A minibinder for a bacterial acetyltransferase

The surface covered by this binder ran from a loop rich in aromatic residues, across a short helix, to a set of strands bearing both acidic and basic side chains. It belonged to a bacterial enzyme, [ribosomal protein bS18]-alanine N-acetyltransferase.

The target sequence was: MTLTATVRTMRAADVQSVVAIERAAFTTPWSAQTFGALLGRPRAEMLVLEVPEAGVVGYAIVWCVLDEGELANIAIREDHRGRGLGALLLDQVIAAARARGVRTIVLEVRQSNLRARSMYASRGFGEVGRRRDYYDDPREDALVLRSEI

The 94-residue starting binder was: MKEEIKKLIEEFKKNPTDKNLFKFLRELVEEENLEVVKEVFKELLEIFEKSEDEDEDYAYRDLGILYSFFKEFKKEDDLESFKIVIEIFINPKQ

Computed backbone of the complex, before any changes:
């Protein structure tokens, strides 16, 4: 990874790029209207990851309510995966949440998503529970992970 | 408040699972009356405050987040944005 990767607050102009990544990453993608409805909301921290050669290649959304946070969405564009950018973005999610007074972050992850689980574990997220049949397409349990930040 | 919504609230109180939360949220998304939505959230918050630790504590966490969004969208009279946020919780990300 180069020194040129940056993470910043999502802007309206980013939404088209973010939606393209979202549609490629998920079977039930959020719409442009969904990202638009969240922009600028006090409880939604919305971040993008940029690299000079490709522009926006990742994004994350975290809910921040009082001292608690929830990582609602995170993705890296397919052609930039496997380079540690997901972990870098997660580090910045944690930093942004902490700056807003968040002390714990919770997330759900598919039980079968071993790569994501490994990344979260490397950043101090531990399993605290399960939500049965939480996901569809395919149907699957979620692990609930938590980090004290 | 509609009889169907009251029945779903009672079901949720007895068994606060994700299944019952999603069932309830699908009905609430169809509600057009903001005062009904407001009263529903007030009642659920009281349940949330009294809740003991159960296997399904995560349903109550989702509800708390939704209510914080509702307060903002109600202040702006933007029920359509609130419905969009509810859909996020009904269709969770990996």

The binder met this surface mainly through its fourth and fifth helices and its C-terminal tail. Every structure and every verdict on binding here came from computation, not measurement. Each mutant was made from the best design so far and compared with it.

1. E76L with K93P was predicted to be severely damaging. In the binder's tail, K93 had formed a salt bridge with target E22, hydrogen bonded to the T28 backbone and Y135, and rested against F26, W30 and N73. Proline, with no charge or backbone NH, kept only F26 and N73. On helix 4, L76 gave up a salt bridge to target R41, so either replacement could have been responsible.

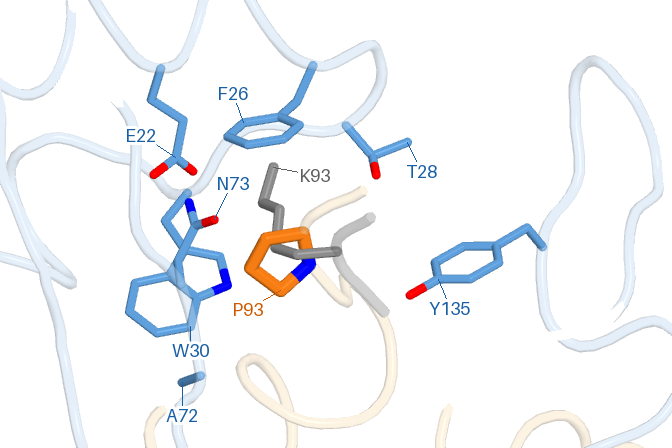
K93P is shown with the old side chain in gray, the new in orange, and target residues, including E22, F26 and N73, in blue. Dashes in these pictures mark polar contacts in a single prediction; some don't hold up in repeat predictions, and the text doesn't count them.

2. D78L was predicted to be damaging. This loop aspartate had paired with target R41, whereas leucine found no lasting partner. Binder E76 lost its bridge to R41 too, suggesting that this arginine was best served by acidic neighbours.

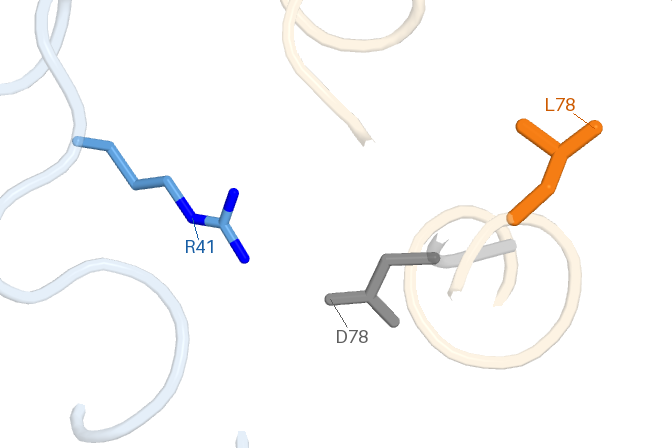
D78L is shown beside target R41.

3. For S68N with F89Y, the predicted effect was damaging. On helix 4, asparagine still touched target R43 but lost serine's hydrogen bond to it and the contact with V65. On helix 5, tyrosine exchanged packing against target W63 for a hydrogen bond. The two effects could not be separated.

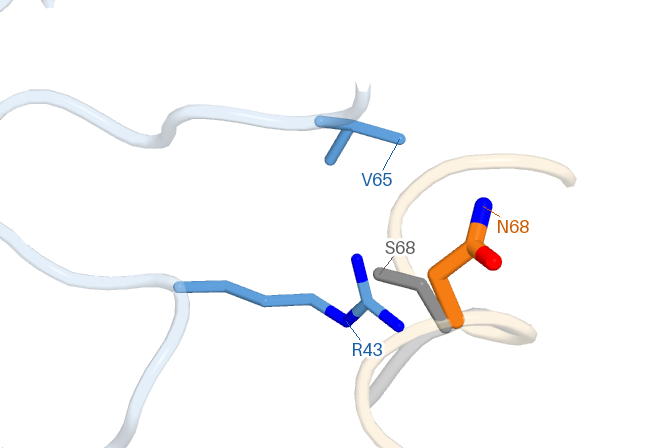
S68N appears with target R43 and V65.

4. I84Y was predicted to be advantageous. The helix 5 isoleucine had lain against target Q33, T34 and A37. Tyrosine let go of A37, kept the others, and hydrogen bonded to T34 through its own backbone, perhaps because the ring seated the helix differently. This mutant became the best design so far, and Y84 was carried forward.

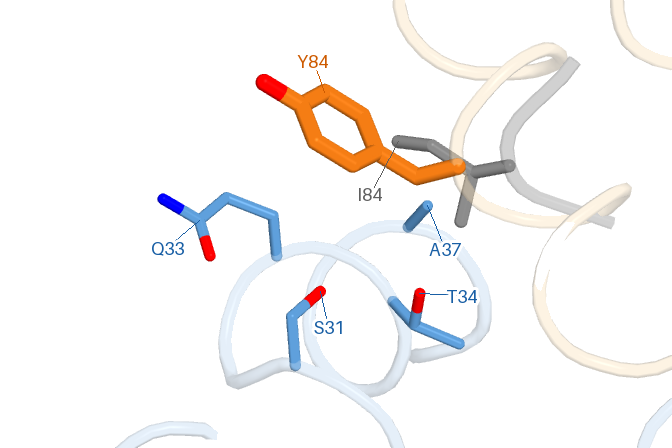
I84Y is shown with target S31, Q33, T34 and A37.

5. K93W came out as severely damaging in the prediction. Tryptophan touched and hydrogen bonded to target N73, but lost lysine's links to E22, F26, T28, P29, W30 and Y135. A bulky, rigid ring probably could not follow the path of a slender chain with a polar tip.

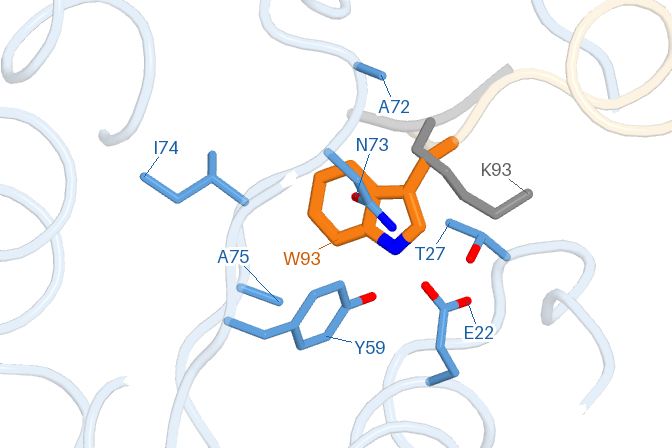
K93W appears among target residues including E22, N73 and I74.

6. A59W was predicted to be tolerated, with no real change. Alanine at this helix 4 position only grazed target R131, and so did tryptophan, so the extra bulk apparently found little to hold. The replacement was not kept.

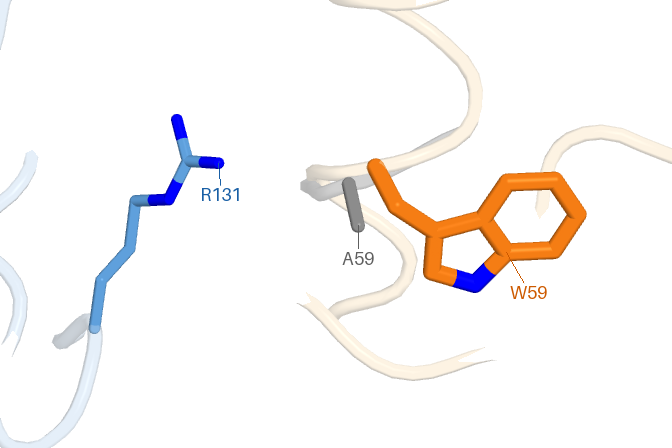
A59W is shown near target R131.

7. Y84F was also tolerated, leaving predicted binding about level. Phenylalanine no longer packed against target T34, but retained the backbone hydrogen bond to it and the contact with Q33. The tyrosine hydroxyl therefore seemed dispensable, although Y84 stayed in the design.

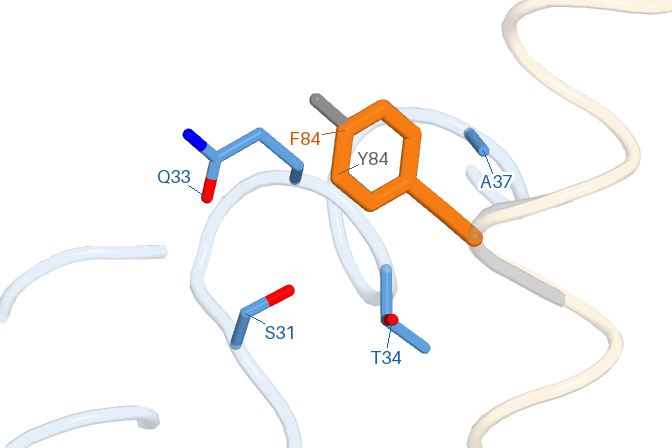
Y84F appears with target S31, Q33, T34 and A37.

8. The prediction for D62Y was a damaging one. On helix 4, aspartate had bridged to target R131 while sitting near the like charge of E70. Tyrosine removed that repulsion and both touched and hydrogen bonded to target Y134, yet the lost salt bridge apparently mattered more.

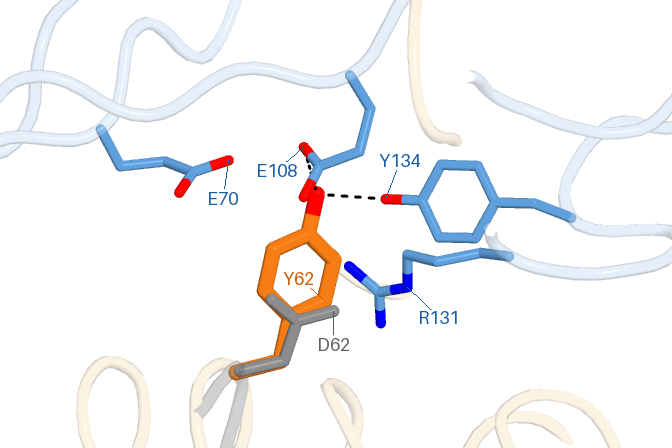
D62Y is shown with target E70, E108, R131 and Y134.

9. I88T was predicted to be tolerated, neither helping nor hurting. The helix 5 isoleucine had nestled among target W30, T34, L38 and W63, and threonine reached only the tryptophans. Those may have sufficed, or new contacts, such as binder F89 against target W63, may have compensated. I88 was retained.

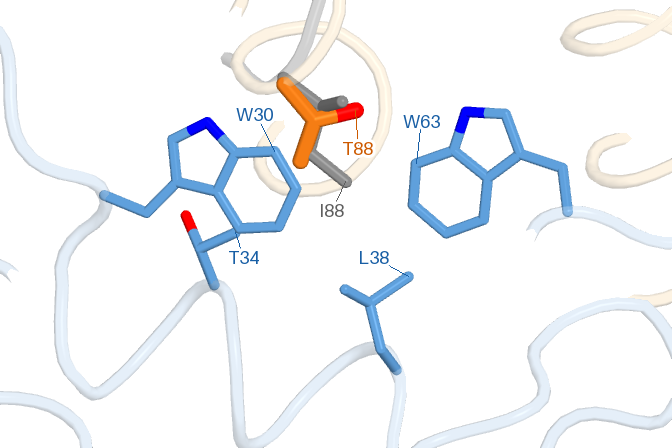
I88T appears among target W30, T34, L38 and W63.

10. Together, S68N and K93Q were predicted to be advantageous. N68 leaned on target R43, as serine had. Q93 replaced the salt bridge to target E22 with a hydrogen bond and preserved the contacts with F26, W30, N73 and the T28 backbone, though not P29 or Y135. Binder Q94 also reached target I74. Glutamine plausibly imitated lysine better than proline or tryptophan had, but neither replacement was tested alone. Both joined Y84 in the best design so far.

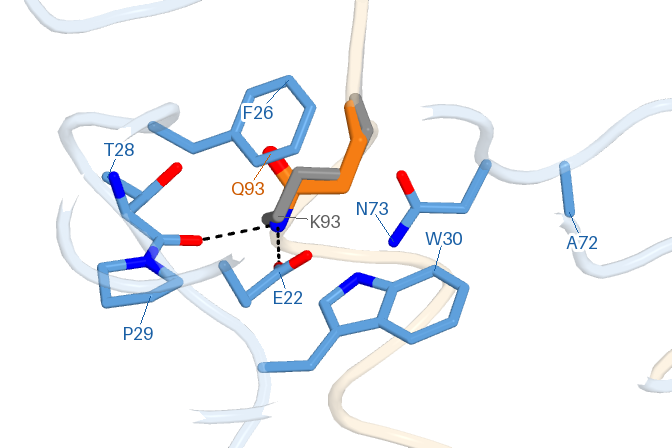
K93Q is shown with target residues including E22, F26, T28, W30 and N73.

11. R61F had a severely damaging effect on predicted binding. The helix 4 arginine had formed a salt bridge with target E70, and phenylalanine made no stable contact in return. Binder D78 also lost its bridge to target R41. The acidic strand surface around E70 appeared to need a positive partner.

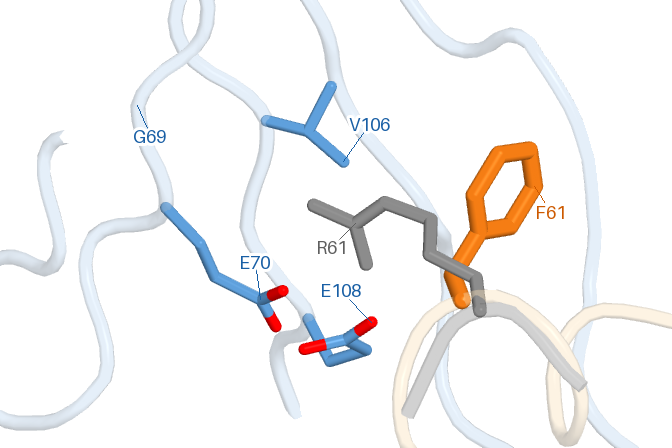
R61F appears with target G69, E70, V106 and E108.

12. With I88A, predicted binding was essentially unchanged, making it a tolerated replacement. Like threonine, alanine kept target W30 and W63 while releasing T34 and L38, and binder V85 picked up L38. A large side chain seemed unnecessary here, but alanine was not adopted.

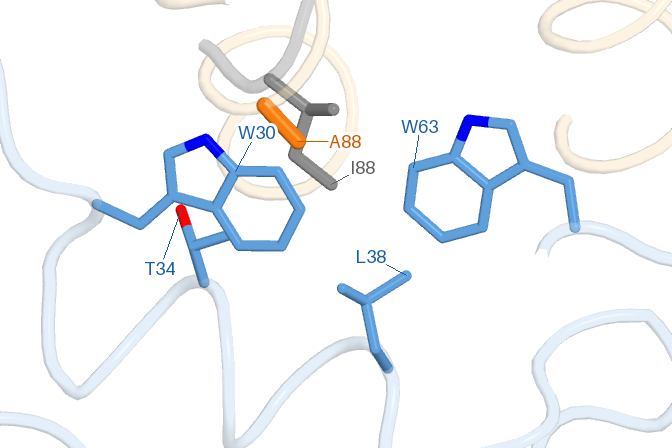
I88A is shown among target W30, T34, L38 and W63.

13. D55A with Y58L was predicted to be highly damaging. Loop position 55 had no persistent target contact before or after, and on helix 4 leucine touched target R131 and V144, as tyrosine had. However, the binder shifted on the target, and its R26 lost a salt bridge to target D136. The local contacts did not explain the shift or reveal which replacement caused it.

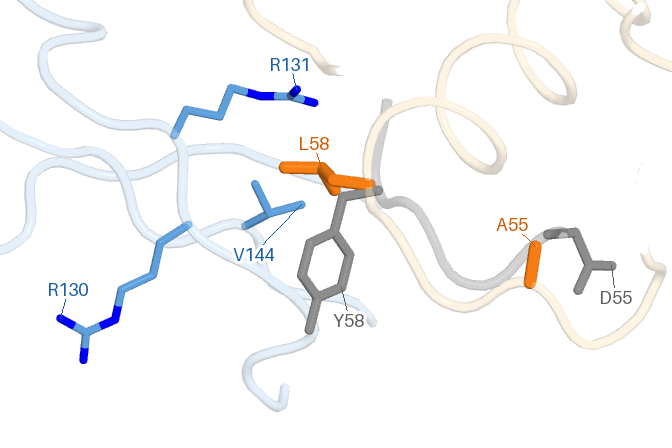
Y58L and D55A appear with target R130, R131 and V144, with the old binder overlaid on the new pose.

14. Combining Y58I and E72A, both on helix 4, was damaging in the prediction. I58 only brushed target R130 and R131, where tyrosine had lain against R131 and V144, and A72 lost the salt bridge to target R43. The binder moved again. Y58 may have helped set its position, although it was never replaced alone.

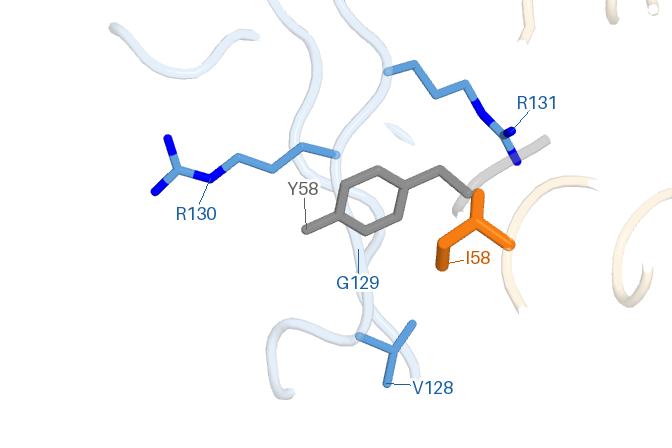
Y58I is shown with target V128, G129, R130 and R131, with the old binder overlaid on the new pose.

15. F73I with I88L was predicted to be severely damaging. On helix 4, F73 had covered target A37 and R41, and isoleucine held neither. L88 kept the same partners as I88. Since smaller residues had been tolerated at 88, losing the F73 ring seemed the likelier cause, though a poor fit of leucine could not be excluded.

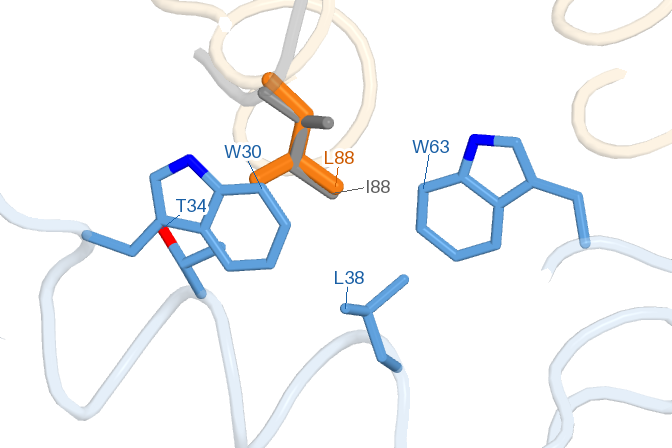
I88L appears among target W30, T34, L38 and W63.

16. F48Y was predicted to be damaging. Neither residue at this helix 3 position made a lasting target contact, so the interface offered no explanation. The added hydroxyl may have disturbed the binder's own packing.

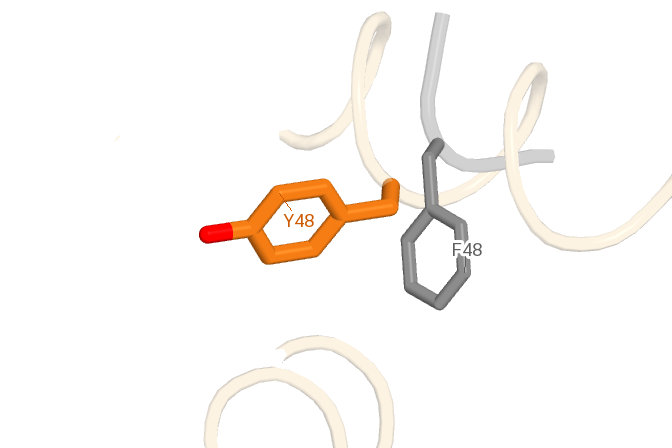
F48Y is shown with no target residue near enough to be drawn.

The best design overall was mutant 10, which carried S68N, I84Y and K93Q. It was predicted to bind better than the starting binder, and its interface was modelled with confidence.

Its sequence was: MKEEIKKLIEEFKKNPTDKNLFKFLRELVEEENLEVVKEVFKELLEIFEKSEDEDEDYAYRDLGILYNFFKEFKKEDDLESFKYVIEIFINPQQ

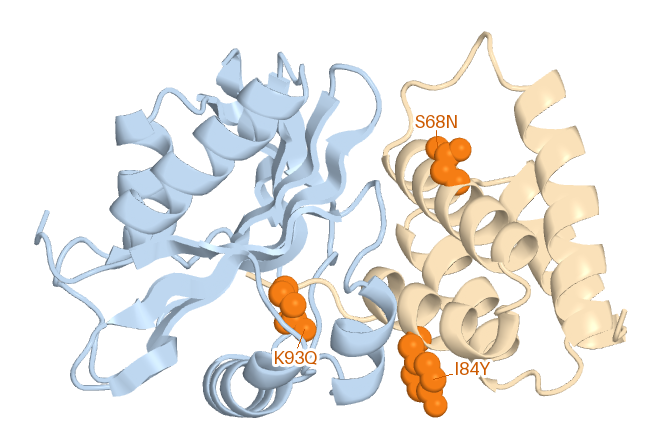
The whole final complex is shown with the target in pale blue, the binder in pale orange, and side chains that differ from the start as orange spheres.

What, then, did this target want from a binder? The predictions favored matching its charges: a positive side chain at binder position 61 for target E70, and acids at 62 and 78 for target R131 and R41. Binder E72 and E76 also paired with target arginines, but were only replaced alongside other residues. The same caution applied to the binder's rings at 58, against target R131 and V144, and at 73, against target A37 and R41.

On helix 5, the predictions favored an aromatic residue at 84, beside target Q33 and T34, while position 88 could shrink and still reach target W30 and W63. In the tail, they favored a slender, polar side chain at 93, able to donate hydrogen bonds to target E22 and the T28 backbone, with glutamine doing best in the company of N68. They argued against trading salt bridges for hydrophobic bulk, putting a rigid or bulky residue at 93, and adding a hydroxyl to binder F48, even though it made no lasting contact with the target.